# Designing a minibinder against a radical SAM protein

How does a small protein grip a surface where aromatic and aliphatic side chains lie among charged groups and exposed backbone? It has to cover the greasy parts without leaving polar atoms buried and unpaired. That is the problem posed by this site on a radical SAM protein from the Bacteroidota/Chlorobiota group.

Target sequence: MNSIDRLYERLKNCDICPHSCNVNRLEGETGTCGMTAELVVASYGPHFGEEPELVGYFGSGTIFLSGCNLLCVFCQNYTISHCREGRIYSVSELVDVMLRLQEIGCHNINFVTPTHYAPQLAKAIVEAKSLGLTIPIVYNSSGYDKVDTLRELEGLIDIYMPDLKFVSPEKSEIYTEASDYFTYASAALIEMYRQVGNLVVRNGIARRGLIIRHLILPDNQSDTIEIIDFIAENIGTDVYLNLMDQYYPRYYAYQYPKISRSIIPEEYKYYIDYAKSKGFWNPKYIYSQV

Starting binder: MKTFKITVNGVEVDVTVDGTEPGNAEFKDKKGDRVDIAIHRPEDDKFEVNVVVLDKDDDIDKWAFVRVTILEAEKGKEFVFKKPYMDATIKLQ

Co-folded model of the target and the binder:
């Protein structure tokens, strides 16, 4: 039985992501992610709001997938993740979209959020490559992934781009209802790094490797020092780390007083200086000194 | 700073490229289709212009695109592209 067949069999008692909801998605049941086995696509096209190495000159070929397996109260894409907007696509229709994004000049295929669709995406990636897809595949997830699922995807993903959101079980419980977030996200990150290594950039364009995102929340609600320390000790300091300063309260965030504001420049500078002191570097860190 | 005058499906825009920063524009044409323009300057005398028209109803068979290299020495020259789903003119001013 090949990896695609194994992934599809797991949908009968779904354990694709760490929630392990054990629902039969092949028979129309849904768990936390809200999705059956149907592939639901919210939107797609060239996208210019990603890291410069993904955007390049002509955009990241981004495919927004409906649902999400981590339901953050502050989700920046809540209409897609929580409201589950989109249209049902066959695997073949998704392959056509991937090939067209390549044809119009996008630098990669960027799946957001791929975790709960691992079986369908594995099938689409294999088929697209057989039909001439050559641009990198980006796996843009919340980091709430299972190692055994990632191992079934090995060789299909060129660029992993997970968030690493929290260390504290208490904070991840408050903001995502997943107190075990860091247990799974840390293990997933190490496995992603094992598969693809540090980011390889050619002529300013990412080709393969790991991009780690960390969205800094106000009042240390995202454990930023602990996140930086973990990455330094377990991955290294030459990894691409995007410490993100663009948090803006959205969705239910205003119901949580400690995250009811954007971060201020002094908070961002503090964390950037700490990351630099540990040996991290990213072009974005220059702009934090303003 | 260099400015391109670009018309796509009846909508005219100016797109500016400043130093090594790429120029971008996004708008809807008169049919309601999404138009993306990206201009990259790989060398001081060269511009790579990418124009994409994306169908408003997500029919990918109706996507259209043009990629063209325009030299600074070709300033004032009008480049015309007539394709299914895209009528475009591109000029470096």
């Amino acid at each position: 039985m090949n990896s695609i067949d194994r992934l599809y069999e797991r949908l009968k008692n779904c354990d694709i992501c760490p929630h392990s909801c054990n629902v039969n998605r092949l028979e129309g049941e849904t768990g936390t992610c809200g999705m059956t086995a149907e592939l639901v696509v919210a939107s797609y096209g060239p996208h210019f709001g990603e890291e410069p190495e993904l955007v390049g000159y002509f955009g990241s070929g981004t495919i927004f997938l409906s649902g999400c397996n981590l339901l953050c109260v502050f989700c920046q894409n809540y209409t897609i993740s929580h409201c589950r907007e989109g249209r049902i696509y066959s695997v073949s229709e998704l392959v056509d979209v991937m090939l067209r994004l390549q044809e119009i000049g996008c630098h990669n295929i960027n799946f957001v959020t791929p975790t709960h669709y691992a079986p369908q995406l594995a099938k689409a990636i294999v088929e697209a490559k057989s039909l001439g897809l050559t641009i990198p595949i980006v796996y843009n997830s919340s980091g709430y992934d299972k190692v055994d699922t990632l191992r079934e995807l090995e060789g299909l993903i060129d660029i992993y781009m997970p968030d690493l959101k929290f260390v504290s079980p208490e904070k991840s419980e408050i903001y995502t209802e997943a107190s075990d977030y860091f247990t799974y996200a840390s293990a997933a990150l190490i496995e992603m790094y094992r598969q693809v290594g540090n980011l390889v950039v050619r002529n300013g364009i990412a080709r393969r490797g790991l991009i780690i995102r960390h969205l800094i929340l106000p009042d240390n609600q995202s454990d930023t020092i602990e996140i930086i320390d973990f990455i330094a000790e377990n991955i290294g300091t030459d990894v691409y780390l995007n410490l993100m300063d663009q948090y803006y309260p959205r969705y239910y965030a205003y119901q949580y007083p400690k995250i009811s504001r954007s971060i201020i420049p002094e908070e961002y500078k503090y964390y950037i200086d700490y990351a630099k002191s540990k040996g991290f570097w990213n072009p974005k860190y220059i702009y934090s000194q303003v | 700073m260099k400015t391109f005058k670009i018309t796509v499906n009846g909508v005219e825009v100016d797109v500016t490229v400043d130093g090594t920063e790429p120029g971008n524009a996004e708008f809807k044409d008169k049919k309601g289709d999404r138009v993306d323009i990206a201009i990259h300057r790989p060398e001081d005398d060269k511009f790579e212009v990418n124009v994409v028209v994306l169908d408003k109803d997500d029919d990918i068979d109706k996507w259209a695109f043009v990629r063209v290299t325009i030299l600074e020495a070709e300033k004032g020259k009008e480049f015309v592209f007539k394709k299914p789903y895209m009528d475009a003119t591109i000029k470096l001013q």

However plausible they seem, the structures and binding effects here are computed, not measured. Each round mutates the current lead, the best binder so far.

## Round 1: D36I and F65M

Q: On binder strand 4, D36 grazes target P46 and F48; on strand 6, F65 rests against target E103 and I104. What do isoleucine and methionine, respectively, do?

A: The pair is predicted to be neutral and is not kept. I36 sits closer to P46 and F48, while M65 touches only I104, so a gain may offset a loss.

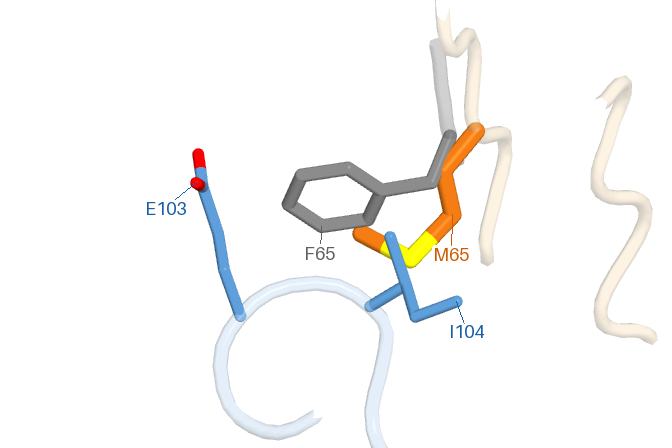
F65M beside target E103 and I104, with the old side chain gray, the new one orange and target residues blue. The close-ups each come from a single predicted structure, whose polar contacts are dashed; only those that persist from model to model count as bonds in the text.

## Round 2: R34W and L54Y

Q: R34, on binder strand 4, hydrogen-bonds to the backbone of target P46, and L54, on strand 5, leans on that proline. How do two aromatics fare?

A: They underperform severely in silico, with no reliable binding arrangement. Crowding is plausible, but neither mutation can be blamed alone.

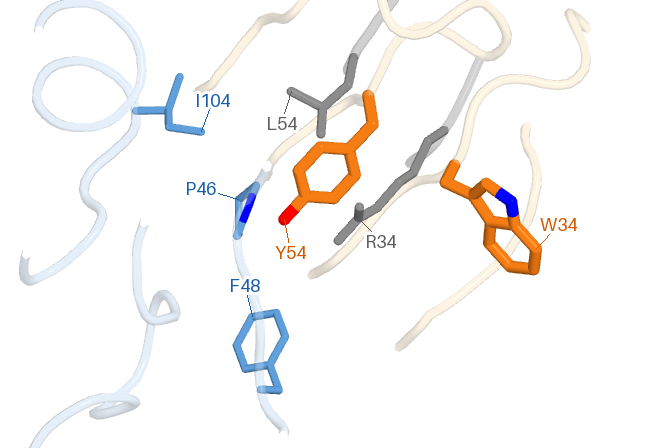
R34W and L54Y near target P46, F48 and I104.

## Round 3: E48N

Q: Binder E48, on strand 5, only brushes target F58. Does a shorter, uncharged side chain matter?

A: The mutation is computed to be highly unfavorable, and the binder's placement becomes uncertain. Such a marginal contact does not explain the result.

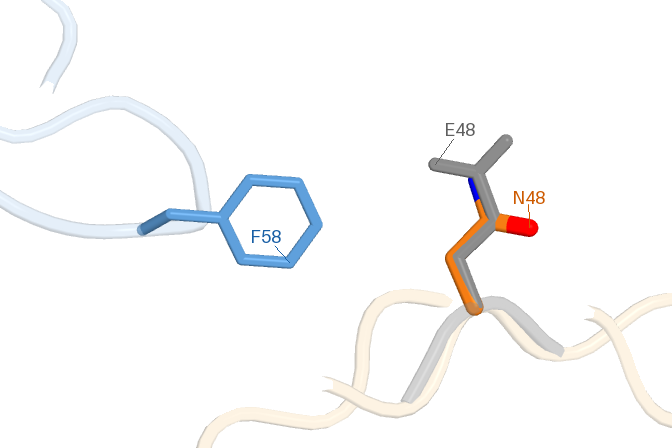
E48N, overlaid on the earlier design's pose, near target F58.

## Round 4: F65Y

Q: Binder F65 lies against target E103 and I104. What does adding a hydroxyl do?

A: It is predicted to be neutral, so phenylalanine stays. Y65 meets the same residues, suggesting that the hydroxyl adds little.

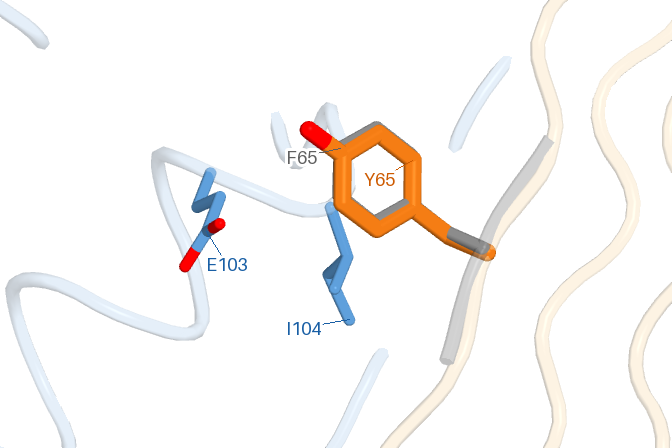
F65Y beside target E103 and I104.

## Round 5: D36N

Q: Binder D36 skims target P46 and F48. What if its acid becomes an amide?

A: Predicted binding hardly changes, and the current lead stands. N36 settles against P46, while binder R34 loses its hydrogen bond there; these effects may cancel.

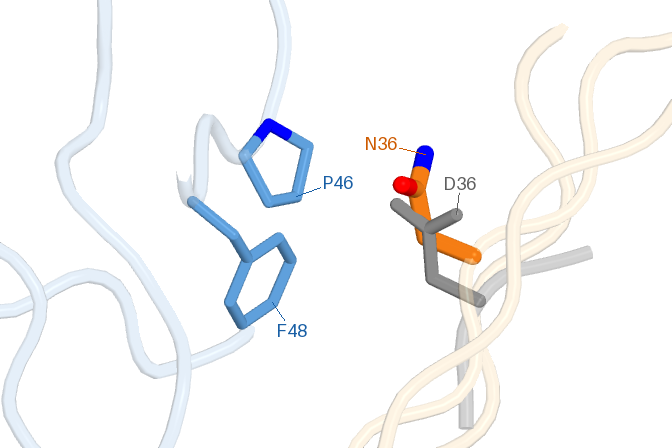
D36N beside target P46 and F48.

## Round 6: V52L

Q: V52, on binder strand 5, contacts target I104. What does one more carbon bring?

A: Leucine is predicted to weaken binding, and no dependable pose emerges. The space may be tight, or the strand may prefer beta-branched valine.

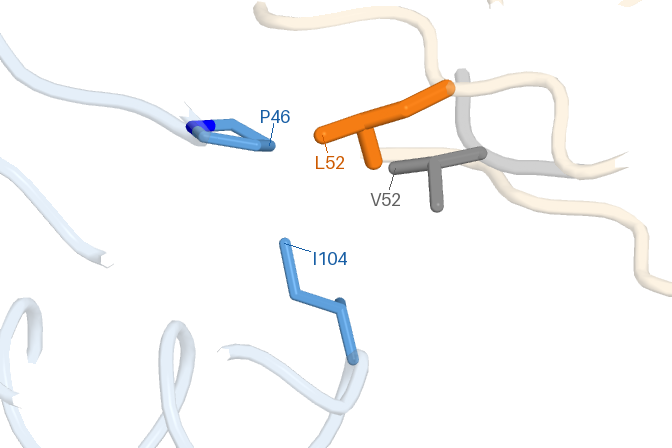
V52L near target P46 and I104.

## Round 7: N24H

Q: N24, on binder strand 3, just reaches target F48. How does histidine compare?

A: It outperforms asparagine in silico and joins the current lead. H24 lies against F48, probably because its flat ring offers the phenylalanine more surface.

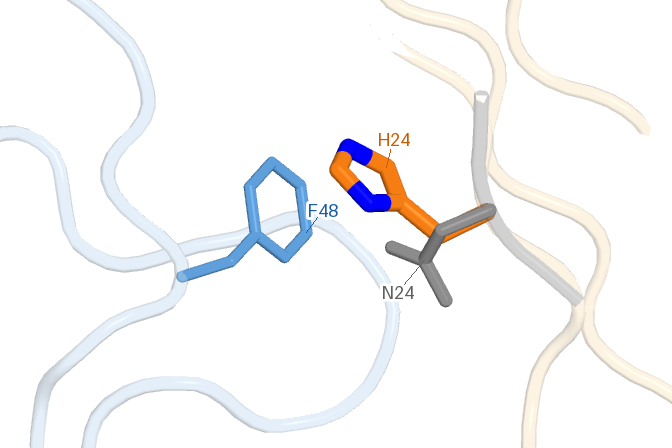
N24H beside target F48.

## Round 8: R34M

Q: Binder R34 rests on target P46 and hydrogen-bonds to its backbone. What happens with nonpolar methionine?

A: The swap is computed to be unfavorable. M34 makes no lasting target contact, likely because it lacks a hydrogen-bond donor to tether it.

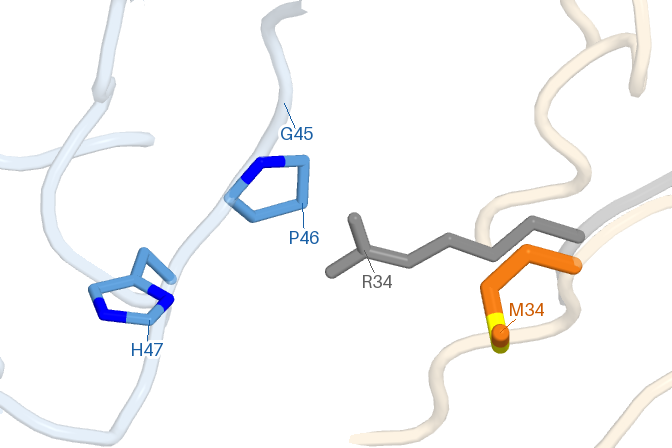
R34M near target G45, P46 and H47.

## Round 9: R34V and A38M

Q: On binder strand 4, R34 engages target P46, and A38 meets target F58. What if the first shrinks and the second grows?

A: Together they are predicted to be strongly deleterious, leaving the pose unresolved. Valine cannot replace arginine's hydrogen bond and methionine may crowd F58, but their effects are not separated.

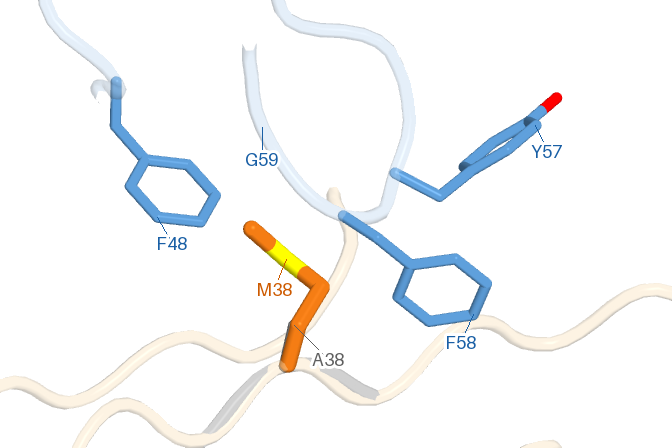
A38M, overlaid on the earlier design's pose, near target F48, Y57, F58 and G59.

## Round 10: D36L

Q: Binder D36 now contacts target F48. What does hydrophobic leucine change?

A: The mutation is predicted to be neutral and is set aside. L36 covers both P46 and F48, so extra contact here is apparently not enough.

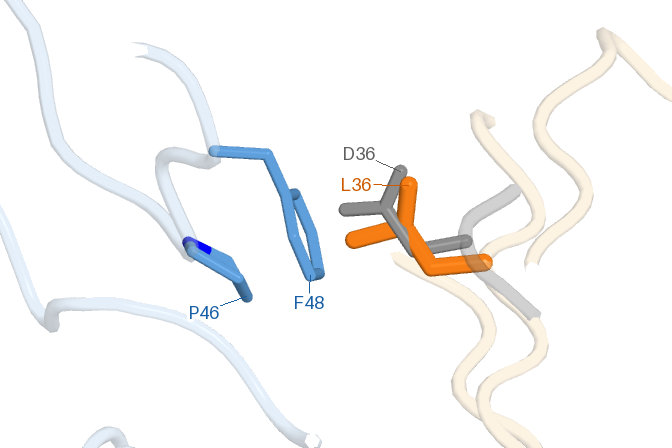
D36L beside target P46 and F48.

## Round 11: H24I and H40F

Q: Binder H24 touches target F48, while H40, on strand 4, touches target Y57 and F58. How do nonpolar replacements fare?

A: They are predicted to weaken binding greatly. I24 still meets F48, but F40 retains only Y57. Losing the F58 contact may matter, though neither mutation is tested alone.

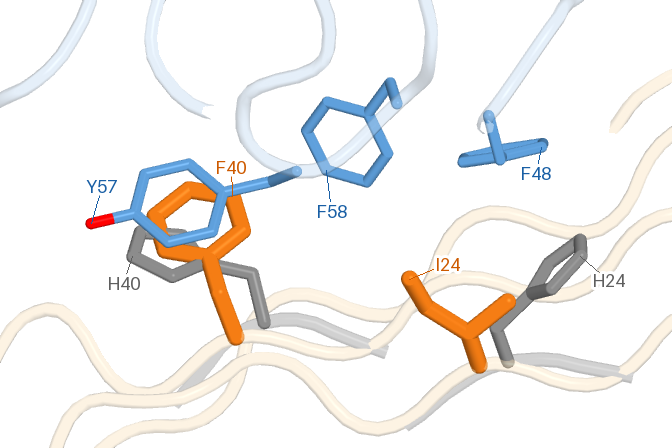
H24I and H40F near target F48, Y57 and F58.

## Round 12: I60E

Q: Binder loop residue I60 nestles among target Y44, D96, V97 and R100, its backbone hydrogen-bonded to R100. What does glutamate do here?

A: It is computed to be very unfavorable, with no trustworthy pose. Despite nearby R100, a carboxylate probably suits this spot poorly, sacrificing hydrophobic packing and approaching acidic D96.

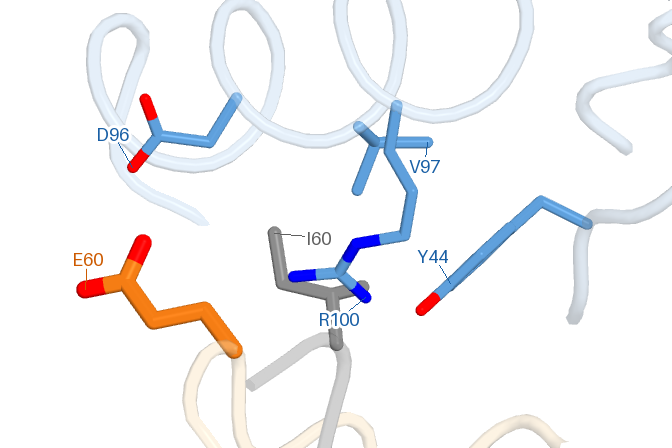
I60E among target Y44, D96, V97 and R100.

## Round 13: R34K

Q: Binder R34 contacts target P46 and bonds to its backbone. How does lysine, also positive, compare?

A: Lysine underperforms in silico. K34 scarcely reaches P46, suggesting that arginine's length and guanidinium group matter beyond charge.

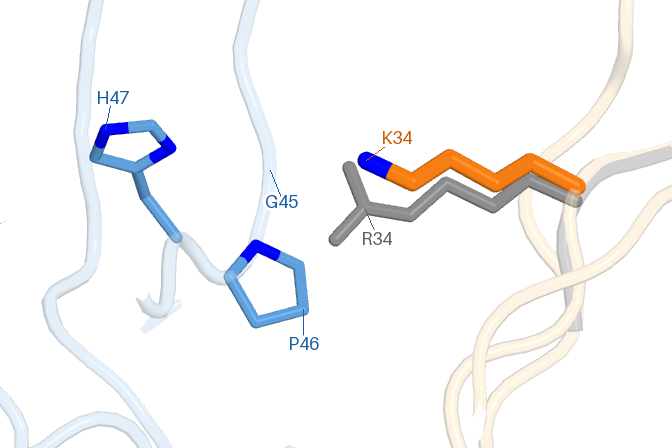
R34K near target G45, P46 and H47.

## Round 14: N50F

Q: N50, on binder strand 5, touches target F58 and hydrogen-bonds to the backbone of target I104. What does phenylalanine offer?

A: The change is predicted to be highly deleterious. F50 contacts target F48, F58 and I104 but forfeits the hydrogen bond. Binder A38 also loses F58 and binder V52 loses I104, as though the ring props the surfaces apart.

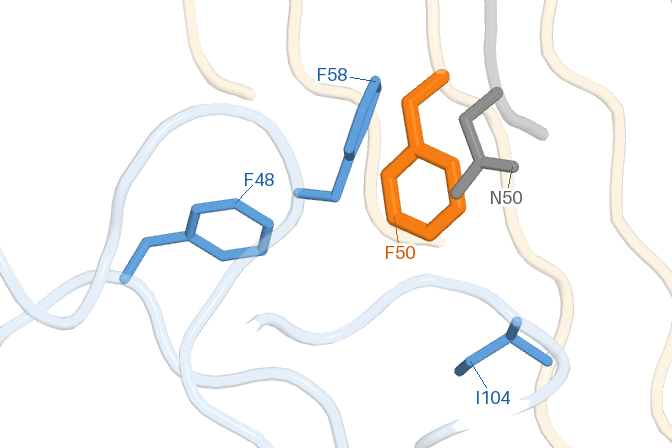
N50F among target F48, F58 and I104.

## Round 15: D58N

Q: Binder loop residue D58 lies against target Y44, with a backbone hydrogen bond between them. What follows from removing its charge?

A: The mutation is computed to be favorable and is carried forward. N58 keeps the same contacts, which leaves the gain unexplained; an amide may simply cost less to shield from water.

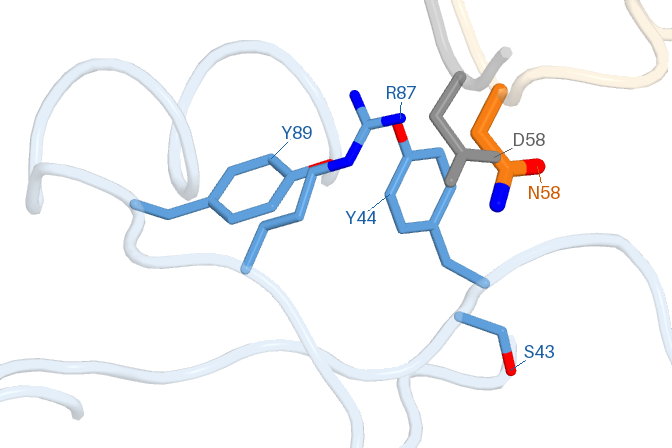
D58N near target S43, Y44, R87 and Y89.

## Round 16: D36F and F65L

Q: Binder D36 lightly touches target P46 and F48, and binder F65 presses on target E103 and I104. What if one position gains a ring and the other loses one?

A: The pair is predicted to strengthen binding greatly and enters the current lead. F36 rests on P46, while L65 only grazes E103 and I104. Binder R34 leaves P46 to bond with the backbone of target Y44, binder L54 also leaves P46, and binder W63 gains contact with E103. This repacking may underlie the gain, which neither mutation can claim alone.

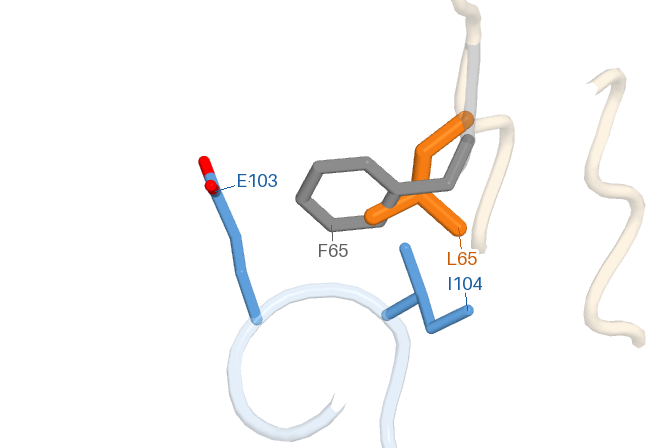
F65L beside target E103 and I104.

## Round 17: L65H

Q: Binder L65 makes glancing contact with target E103 and I104. How does histidine fare?

A: It is computed to be unfavorable, so leucine stays. H65 contacts I104, while binder R67 gains contact with target F58 but loses its hydrogen bond to the I104 backbone, probably a poor trade.

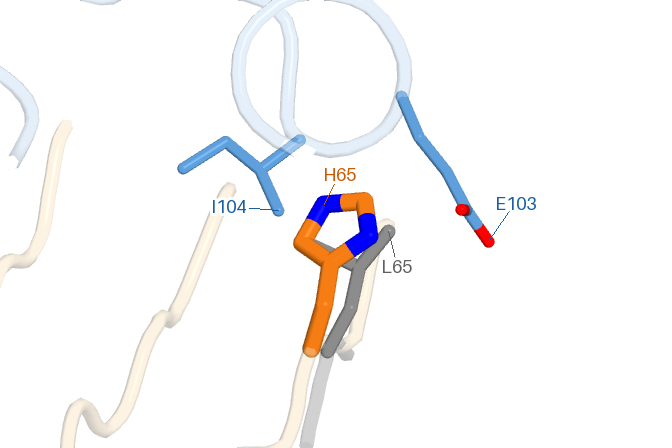
L65H beside target E103 and I104.

## The resulting design

The best design comes from round 16. It carries N24H, D36F, D58N and F65L, has a confidently predicted interface, and far outperforms the start in silico.

Final binder: MKTFKITVNGVEVDVTVDGTEPGHAEFKDKKGDRVFIAIHRPEDDKFEVNVVVLDKDNDIDKWALVRVTILEAEKGKEFVFKKPYMDATIKLQ

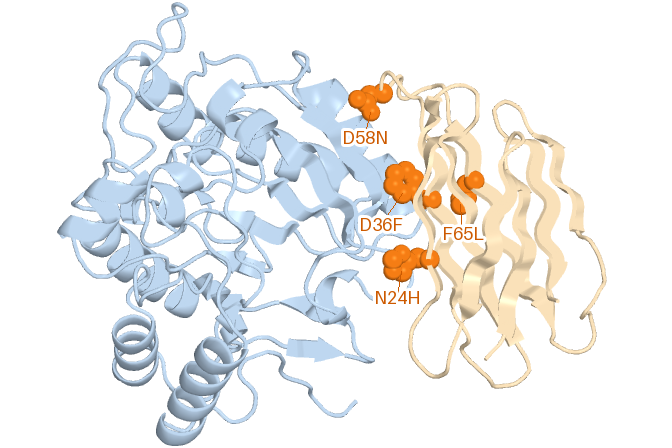
The final complex, with the target pale blue, the binder pale orange and side chains that differ from the start as orange spheres.

## What this target wants

The predictions favor polar side chains that reach the target's backbone: binder R34 for target Y44, and binder N50 and R67 for target I104. In the binder's loop, they favor uncharged N58 against target Y44 and hydrophobic I60 among target Y44, D96, V97 and R100.

Rings supply much of the modelled packing: binder H24 on target F48, F36 on target P46, H40 on target Y57 and F58, and W63 along the target's helix. F36 is supported only together with L65. Small binder residues A38 and V52 fit against target F58 and I104, respectively.

The predictions argue against replacing binder R34, adding bulk at 50 or 52, or placing glutamate at 60, asparagine at 48 or histidine at 65. They also disfavor making binder H24 and H40 both nonpolar. Added hydrophobic contact alone does not reliably improve predicted binding; the favored design combines it with hydrogen bonds to the target's backbone.